An arginine on a strand of the target, a DUF6504 domain-containing protein from an Anaerolineae bacterium, lies between the two chains of the antibody Fv examined here. All structures are computed, and every statement about binding rests on a predicted rating of the interface, not on measurement.

Target sequence: MPTTIFQLITVELPVGAGHDALPAAFWWHGRRYEIAGYGRRWQDEDESWQHLLAQTRAGDTVELRRHGQTGEWQLARAWWQDAAV

Starting design: VH: DVQLQESGPSLVKPSQTLSLTCSVTGDSITSDPWSWIRKFPGNRLEYMGFVTSGGGTYYNPSLKSRISITRDTSKNQYYLDLNSVTTEDTATYYCANDFLEYWGQGTLVTVSA VL: DIVLTQSPATLSVTPGNSVSLSCRASQSILGFLHWYQQKSHESPRLLIKYANSLDSGIPSRFSGSGSGTDFTLSINSVETEDFGMYFCQQDSSLHQTFGGGTKLEIK

Co-folded model of the target and the binder:
């Protein structure tokens, strides 16, 4: 089961990338999460949110979303790596 | 807790439209997206597509000309319409939540003359 | 399409023994690979999310490993309730696909 978050984040874009580029990293609660790769992407019909699955270098999977009008990013959900496993 | 239940006819004639309803309880269907999956005889599973609360859709390319997935947020239901069915569309149909964590019980639909 | 090839098609095991089930992707899907169990007359049950994350309420005898193209579901000390079909599934793209399944049966 994922952790439900839906909180604003700051993203880092690749050097020289346009505003439509996918994030290279994001910051949440003072921690930096480097993105190792991307999964599926989808959007709402009204284009209010554009969604992205990403996997961090540490092996976590997150759903990120970008608001189509404001350009703001959120961390929507996370499947954190279970260190006890 | 989220629960999903499929309903609709169990027998459909070739060339007709297969229409199914998924009723969702324990969560609003505004928690996107909501999916349809089918399982053919012989245990082959096929992802059919999804609908979001905002009305965005994705359809499996093999079905794109025949499939429609819609919703009614006031009834907390979403729907599958599959046009022009053949006997090859005989399968057990499942509705499921985003990320395929909760599945309905499944409903067998047989396409036969 | 991203093809998921599961092997073996059928695996016979005596309860108490351990098994491993294979899923191979036709191209890299990173860790976007999931495992499901389906018993006769039941709906699929999520076991493992994102290659190695055990879903809530799933017994610890189940574990997953792999990244990229080769993935494994392991069951330590198989119990009688574990017999049934096992499917892998990927969502690295919107065109999600399932493997052909492995039937786990009593020897």
């Amino acid at each position: 089961m994922p952790t439900t978050i839906f909180q604003l984040i700051t993203v880092e874009l690749p050097v020289g990338a346009g505003h439509d580029a996918l994030p290279a990293a994001f910051w949440w609660h003072g921690r930096r999460y480097e993105i190792a790769g991307y999964g599926r992407r989808w959007q709402d019909e009204d284009e209010s949110w554009q969604h992205l699955l990403a996997q961090t270098r540490a092996g976590d999977t997150v759903e990120l979303r970008r608001h189509g009008q404001t350009g703001e990013w959120q961390l929507a959900r996370a499947w954190w790596q279970d260190a006890a496993v | 807790d989220v629960q999903l239940q499929e309903s609709g006819p169990s027998l459909v004639k070739p060339s007709q439209t297969l229409s199914l309803t998924c009723s969702v309880t324990g969560d609003s269907i505004t928690s996107d997206p909501w999916s349809w999956i089918r399982k053919f005889p012989g245990n082959r599973l096929e992802y059919m597509g999804f609908v979001t609360s905002g009305g965005g859709t994705y359809y499996n390319p093999s079905l794109k000309s025949r499939i429609s997935i819609t919703r009614d947020t006031s009834k907390n239901q979403y729907y599958l319409d599959l046009n022009s069915v053949t006997t090859e569309d005989t399968a057990t149909y499942y509705c499921a939540n985003d990320f395929l964590e909760y599945w309905g019980q499944g409903t067998l639909v047989t396409v036969s003359a | 399409d991203i093809v998921l090839t599961q092997s073996p098609a059928t695996l016979s095991v005596t309860p108490g023994n351990s098994v491993s089930l294979s899923c191979r992707a036709s191209q890299s899907i990173l860790g976007f690979l999931h495992w499901y169990q389906q018993k006769s007359h039941e709906s699929p049950r999520l076991l493992i999310k994102y290659a190695n994350s055990l879903d809530s309420g799933i017994p610890s005898r189940f574990s997953g490993s792999g990244s990229g193209t080769d993935f494994t579901l392991s069951i330590n000390s198989v119990e009688t309730e574990d017999f049934g079909m096992y499917f892998c599934q990927q969502d690295s793209s919107l065109h999600q696909t399932f493997g052909g399944g492995t039937k786990l049966e009593i020897k």

Numbering is sequential along each chain. Antibody residues carry VH or VL, and unprefixed residues belong to the target. The arginine, R40, initially forms salt bridges with VH D98 and VL D91, and VH D98 also pairs with R77. VL F32 lies across Y38, G39 and L53 to Q55. Each candidate is compared with the working design, the best so far.

The first candidate, VH S31N/VL Q96K, ranks worse. VH N31 gains a backbone hydrogen bond to R77, but VL K96 puts a positive charge beside R40, and the VH D98 salt bridge to R77 disappears. Repulsion may outweigh the new bond.

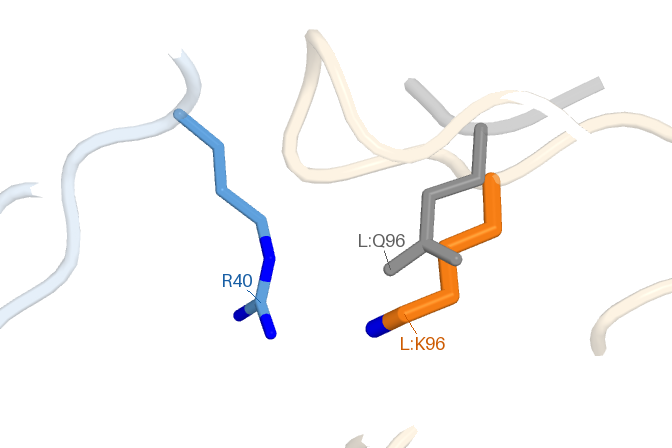
VL Q96K beside R40, with the old side chain gray, the new one orange and target residues blue. The close-ups each come from a single predicted structure, whose polar contacts are dashed; only those that persist from model to model count as bonds in the text.

VL L30P/D55E ranks far worse. VL L30 had rested against G37, while VL D55 only grazed M1. The model cannot place this candidate reliably, so any explanation is tentative, but proline may distort CDR-L1.

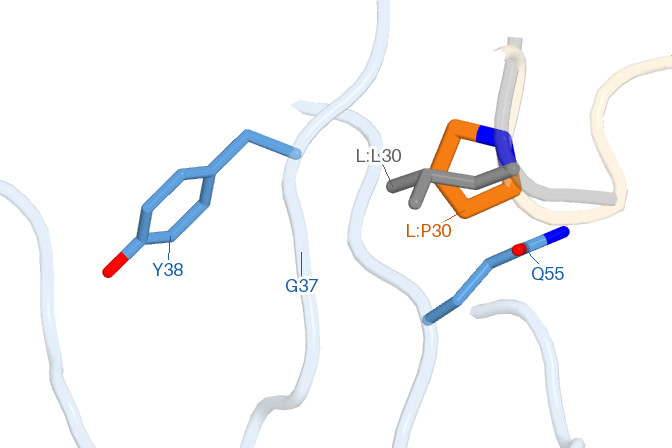
VL L30P near G37, Y38 and Q55, overlaid on the earlier pose.

For VH E101F/VL F32Y, the predicted effect is strongly negative, and no dependable pose emerges. VH E101 had little contact, whereas VL F32 covered a broad strand surface that may not accommodate an added hydroxyl.

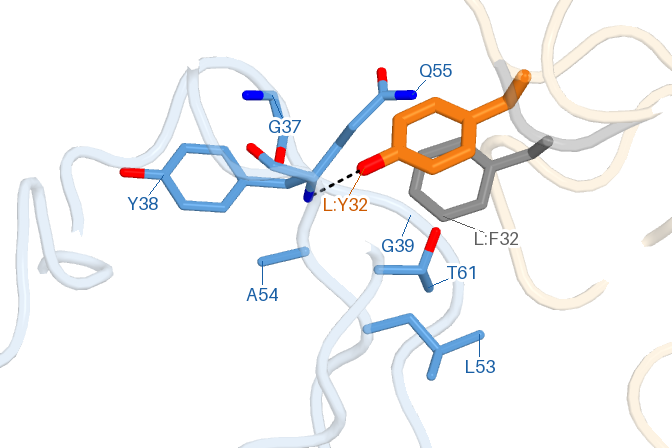
VL F32Y with the target segments G37 to G39 and L53 to Q55.

VH G54L/VL F32Y is also predicted to be very harmful. VH G54 had merely brushed E45 and D46, and the new pose is uncertain. Suspicion falls on the recurring tyrosine, although it is never tested alone.

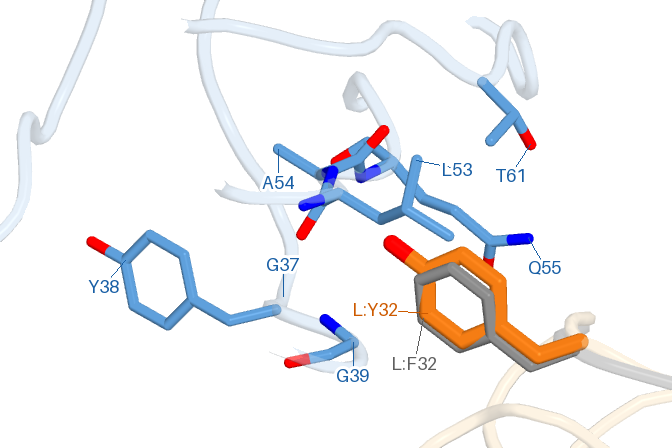
VL F32Y near Y38, G39, L53 and Q55, overlaid on the earlier pose.

VH P33R/VL G31T is less likely to bind, by the model. VL T31 keeps the backbone hydrogen bond to Q55 and adds another bond to it. VH R33 presses against W42 but brings positive charge near R40, a plausible liability, and VH D98 again loses R77.

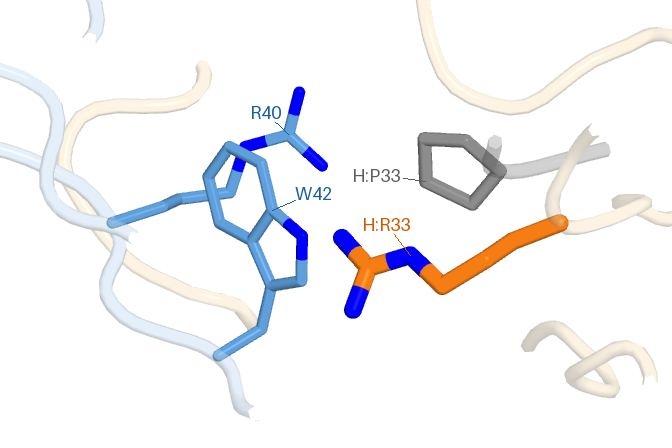
VH P33R beside R40 and W42.

VH D32N/VL Q96K ranks worse. Neutralizing VH D32 removes a like charge near D44, yet the asparagine only skims R77. VL K96 again sits by R40 and the VH D98 bridge to R77 breaks, suggesting that the lysine cancels any relief.

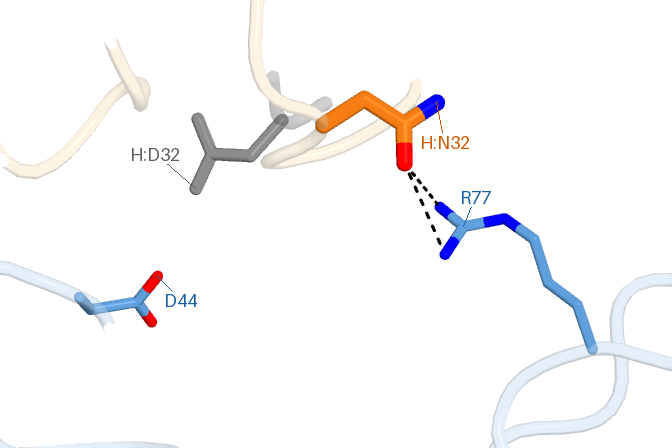
VH D32N with D44 and R77.

The predicted effect of VH F99L/E101D is strongly negative. VH F99 had nestled among R40, L53, R77 and W79, with VH E101 at the margin. Without a trustworthy pose, the contacts cannot show which CDR-H3 mutation is responsible.

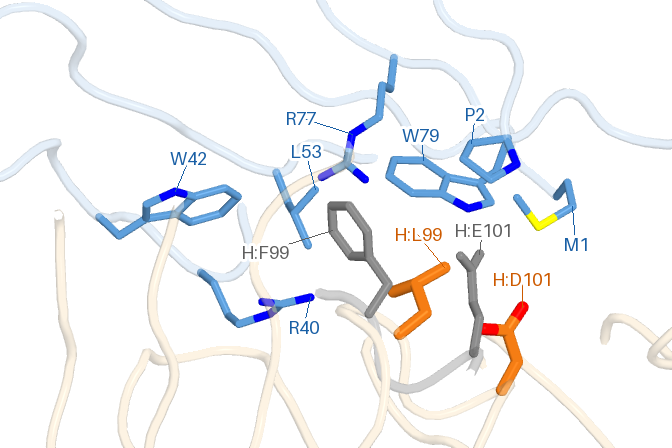
VH F99L/E101D near M1, R40, L53, R77 and W79.

VH D32Y/G56R ranks better and becomes the working design. VH Y32 replaces the acid near D44 with a ring lying against R77, and VH R56 reaches Q43 where glycine hardly made contact. VH S53 also gains a hydrogen bond to D44. Both mutations plausibly suit the acidic loop from D44 to D46, one removing negative charge and the other adding positive charge.

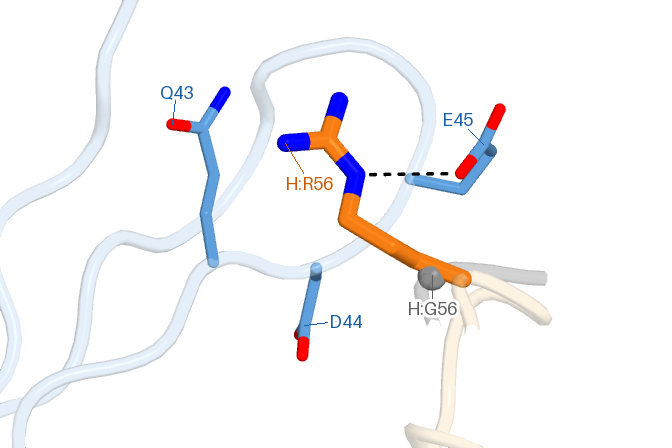
VH G56R beside Q43, D44 and E45.

VH F50I/VL F32N is predicted to be very harmful. The mutations remove the ring against W42 and the ring over the Y38 and L53 strands, and the model finds no reliable placement. A small, polar asparagine is probably a poor cover for those strands.

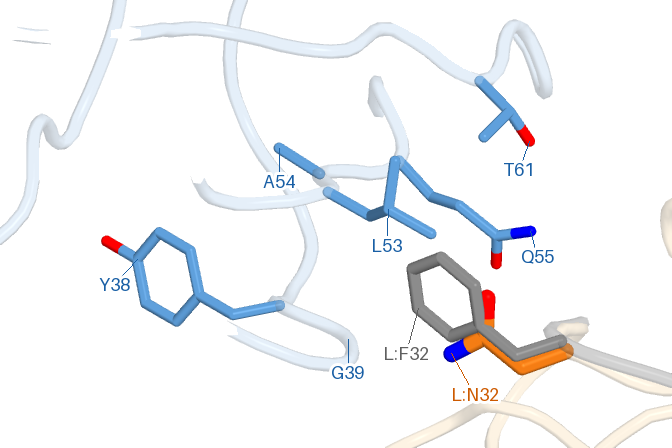
VL F32N near Y38, G39, L53 and Q55, overlaid on the earlier pose.

With VH R56K/D98Q, the predicted effect is negative. VH K56 retains Q43 and adds contact with E45. VH Q98 hydrogen-bonds to R40 and touches W42 but cannot form the salt bridge to R77, and VL D91 loses its backbone bond to R40. Neutral hydrogen bonds appear not to replace the charge.

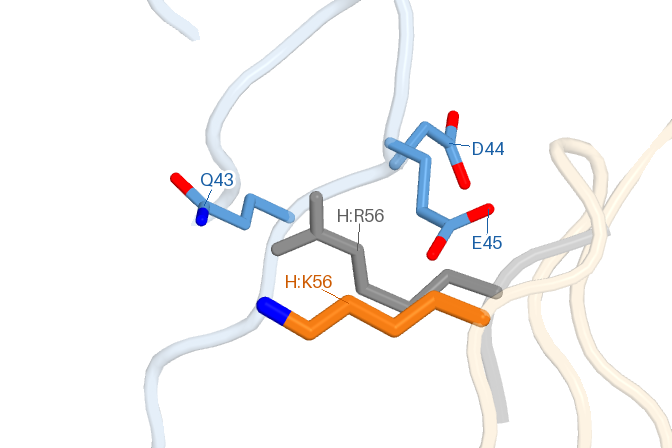
VH R56K beside Q43, D44 and E45.

VH R56F/VL L94N is predicted to be harmless, ranking about the same, and is not retained. VH F56 contacts W42 as well as Q43, and VL N94 bonds to the R41 backbone. These gains may be offset by lost hydrogen bonds to D44 and R40. Positive charge at VH 56 seems optional.

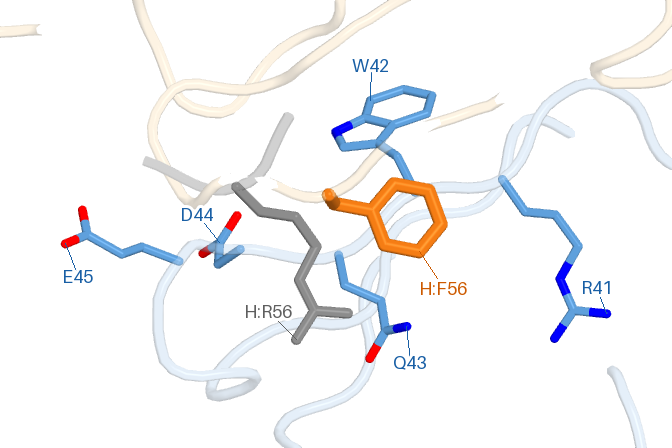
VH R56F along the target segment R41 to E45.

VH F50W/F99L ranks worse. VH W50 extends from W42 to R40, while VH L99 keeps W79 but gives up L53 and R77. VH D98 and VL D91 both lose backbone hydrogen bonds to R40, perhaps because the larger ring crowds it.

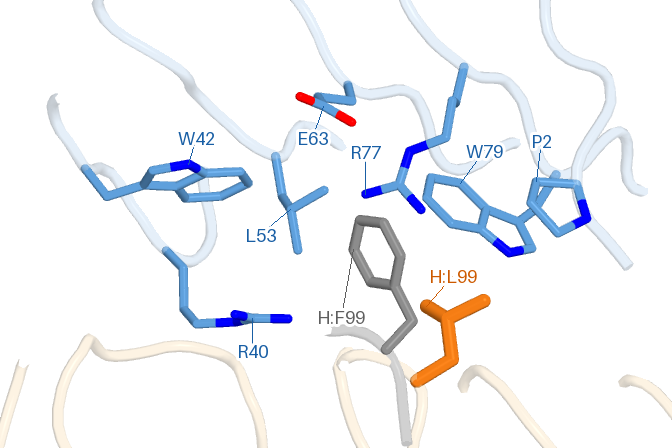
VH F99L among R40, L53, R77 and W79.

VH S53N/G54W is less likely to bind, by the model. VH N53 loses the serine's hydrogen bond to D44, and VH W54 leans on that aspartate instead. A bulky ring is probably a poor exchange for a polar partner.

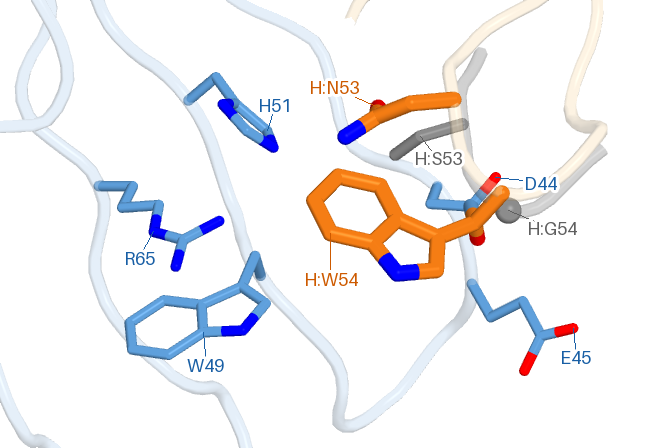
VH S53N/G54W near D44 and E45.

VH F99A/VL G31S is predicted to be helpful and is carried forward. VH A99 surrenders the phenylalanine's close contacts with L53, R77 and W79, and VL S31 preserves the backbone bond to Q55. Elsewhere, VH T52 meets W42, and both VH T52 and VH G54 bond to D44. The smaller residue may let CDR-H2 settle closer, although the serine could also contribute.

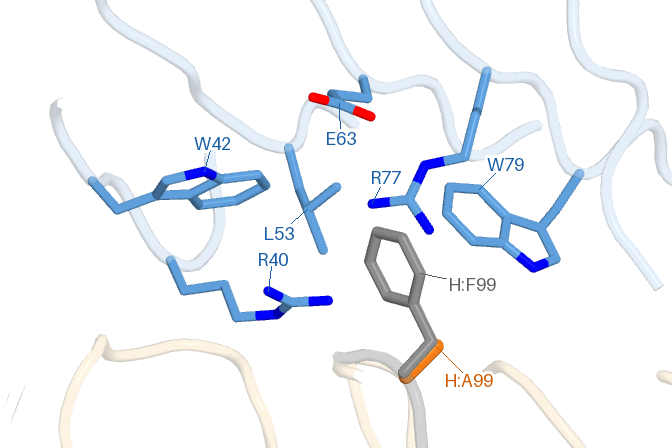
VH F99A among R40, L53, R77 and W79.

VH S31N/D98N ranks far worse. VH N31 makes no lasting contact, and VH N98, similar in shape to aspartate but uncharged, loses the salt bridges to R40 and R77. VH E101 pairs with R77 instead, while VH Y32 leaves it and bonds to D44 are lost. The missing charge is the likeliest cause.

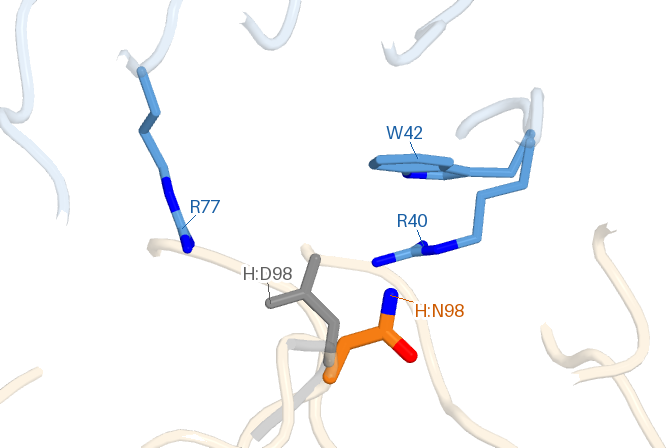
VH D98N with R40, W42 and R77.

For VH S31P/F50I, the predicted effect is positive, and both mutations are kept. VH P31, like the serine, only grazes F6, and VH I50 gives up W42. However, VH Y32 gains a hydrogen bond to T4 and contact with F6, and VL L94 now meets W42. Proline may steady CDR-H1. Since VH F50I is tolerated here, VL F32N probably explains the earlier pair's poor result.

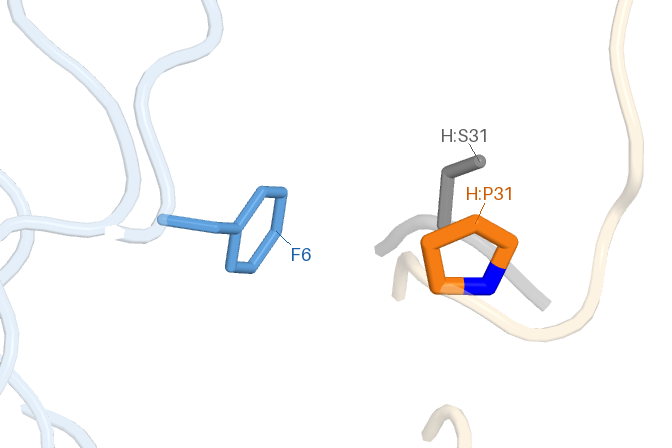
VH S31P near F6.

This candidate is the best overall, combining VH S31P/D32Y/F50I/G56R/F99A with VL G31S. It ranks far better than the start, and its interface is confidently predicted.

Final design: VH: DVQLQESGPSLVKPSQTLSLTCSVTGDSITPYPWSWIRKFPGNRLEYMGIVTSGGRTYYNPSLKSRISITRDTSKNQYYLDLNSVTTEDTATYYCANDALEYWGQGTLVTVSA VL: DIVLTQSPATLSVTPGNSVSLSCRASQSILSFLHWYQQKSHESPRLLIKYANSLDSGIPSRFSGSGSGTDFTLSINSVETEDFGMYFCQQDSSLHQTFGGGTKLEIK

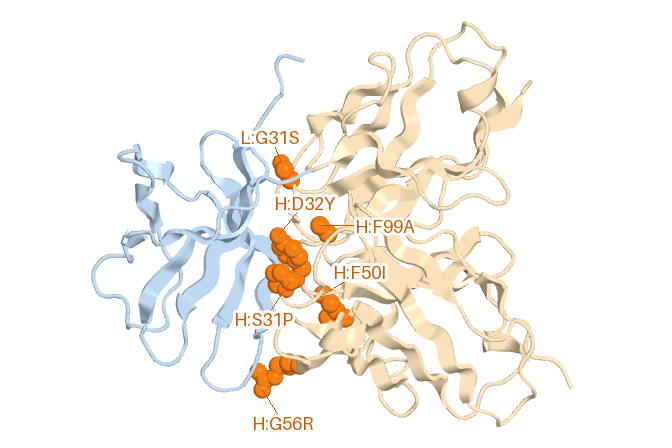
The final complex, with the target pale blue, the Fv pale orange and side chains that differ from the start as orange spheres.

The predictions favor a binder that meets R40 and R77 with acids, at VH 98 and VL 91, and pairs with the R40 backbone through VL 91 and 92. They favor phenylalanine at VL 32 over the Y38 and L53 strands, and tyrosine at VH 32 against T4, F6 and R77. The stretch from Q43 to D46 suits small hydrogen-bond donors at VH 52 and 53 and a large residue at VH 56, where arginine ultimately pairs with D46. W42 takes nonpolar contact from VH P33, VH T52 and VL L94, while VH 50 and 99 need not be aromatic.

The predictions disfavor positive charge beside R40 at VH 33 or VL 96, neutralizing VH D98, and replacing VL F32. Bulky residues at VH 54, leucine at VH 99 and proline at VL 30 also appear only in lower-ranking candidates. Because every mutation is tested in a pair, these individual preferences remain inferences.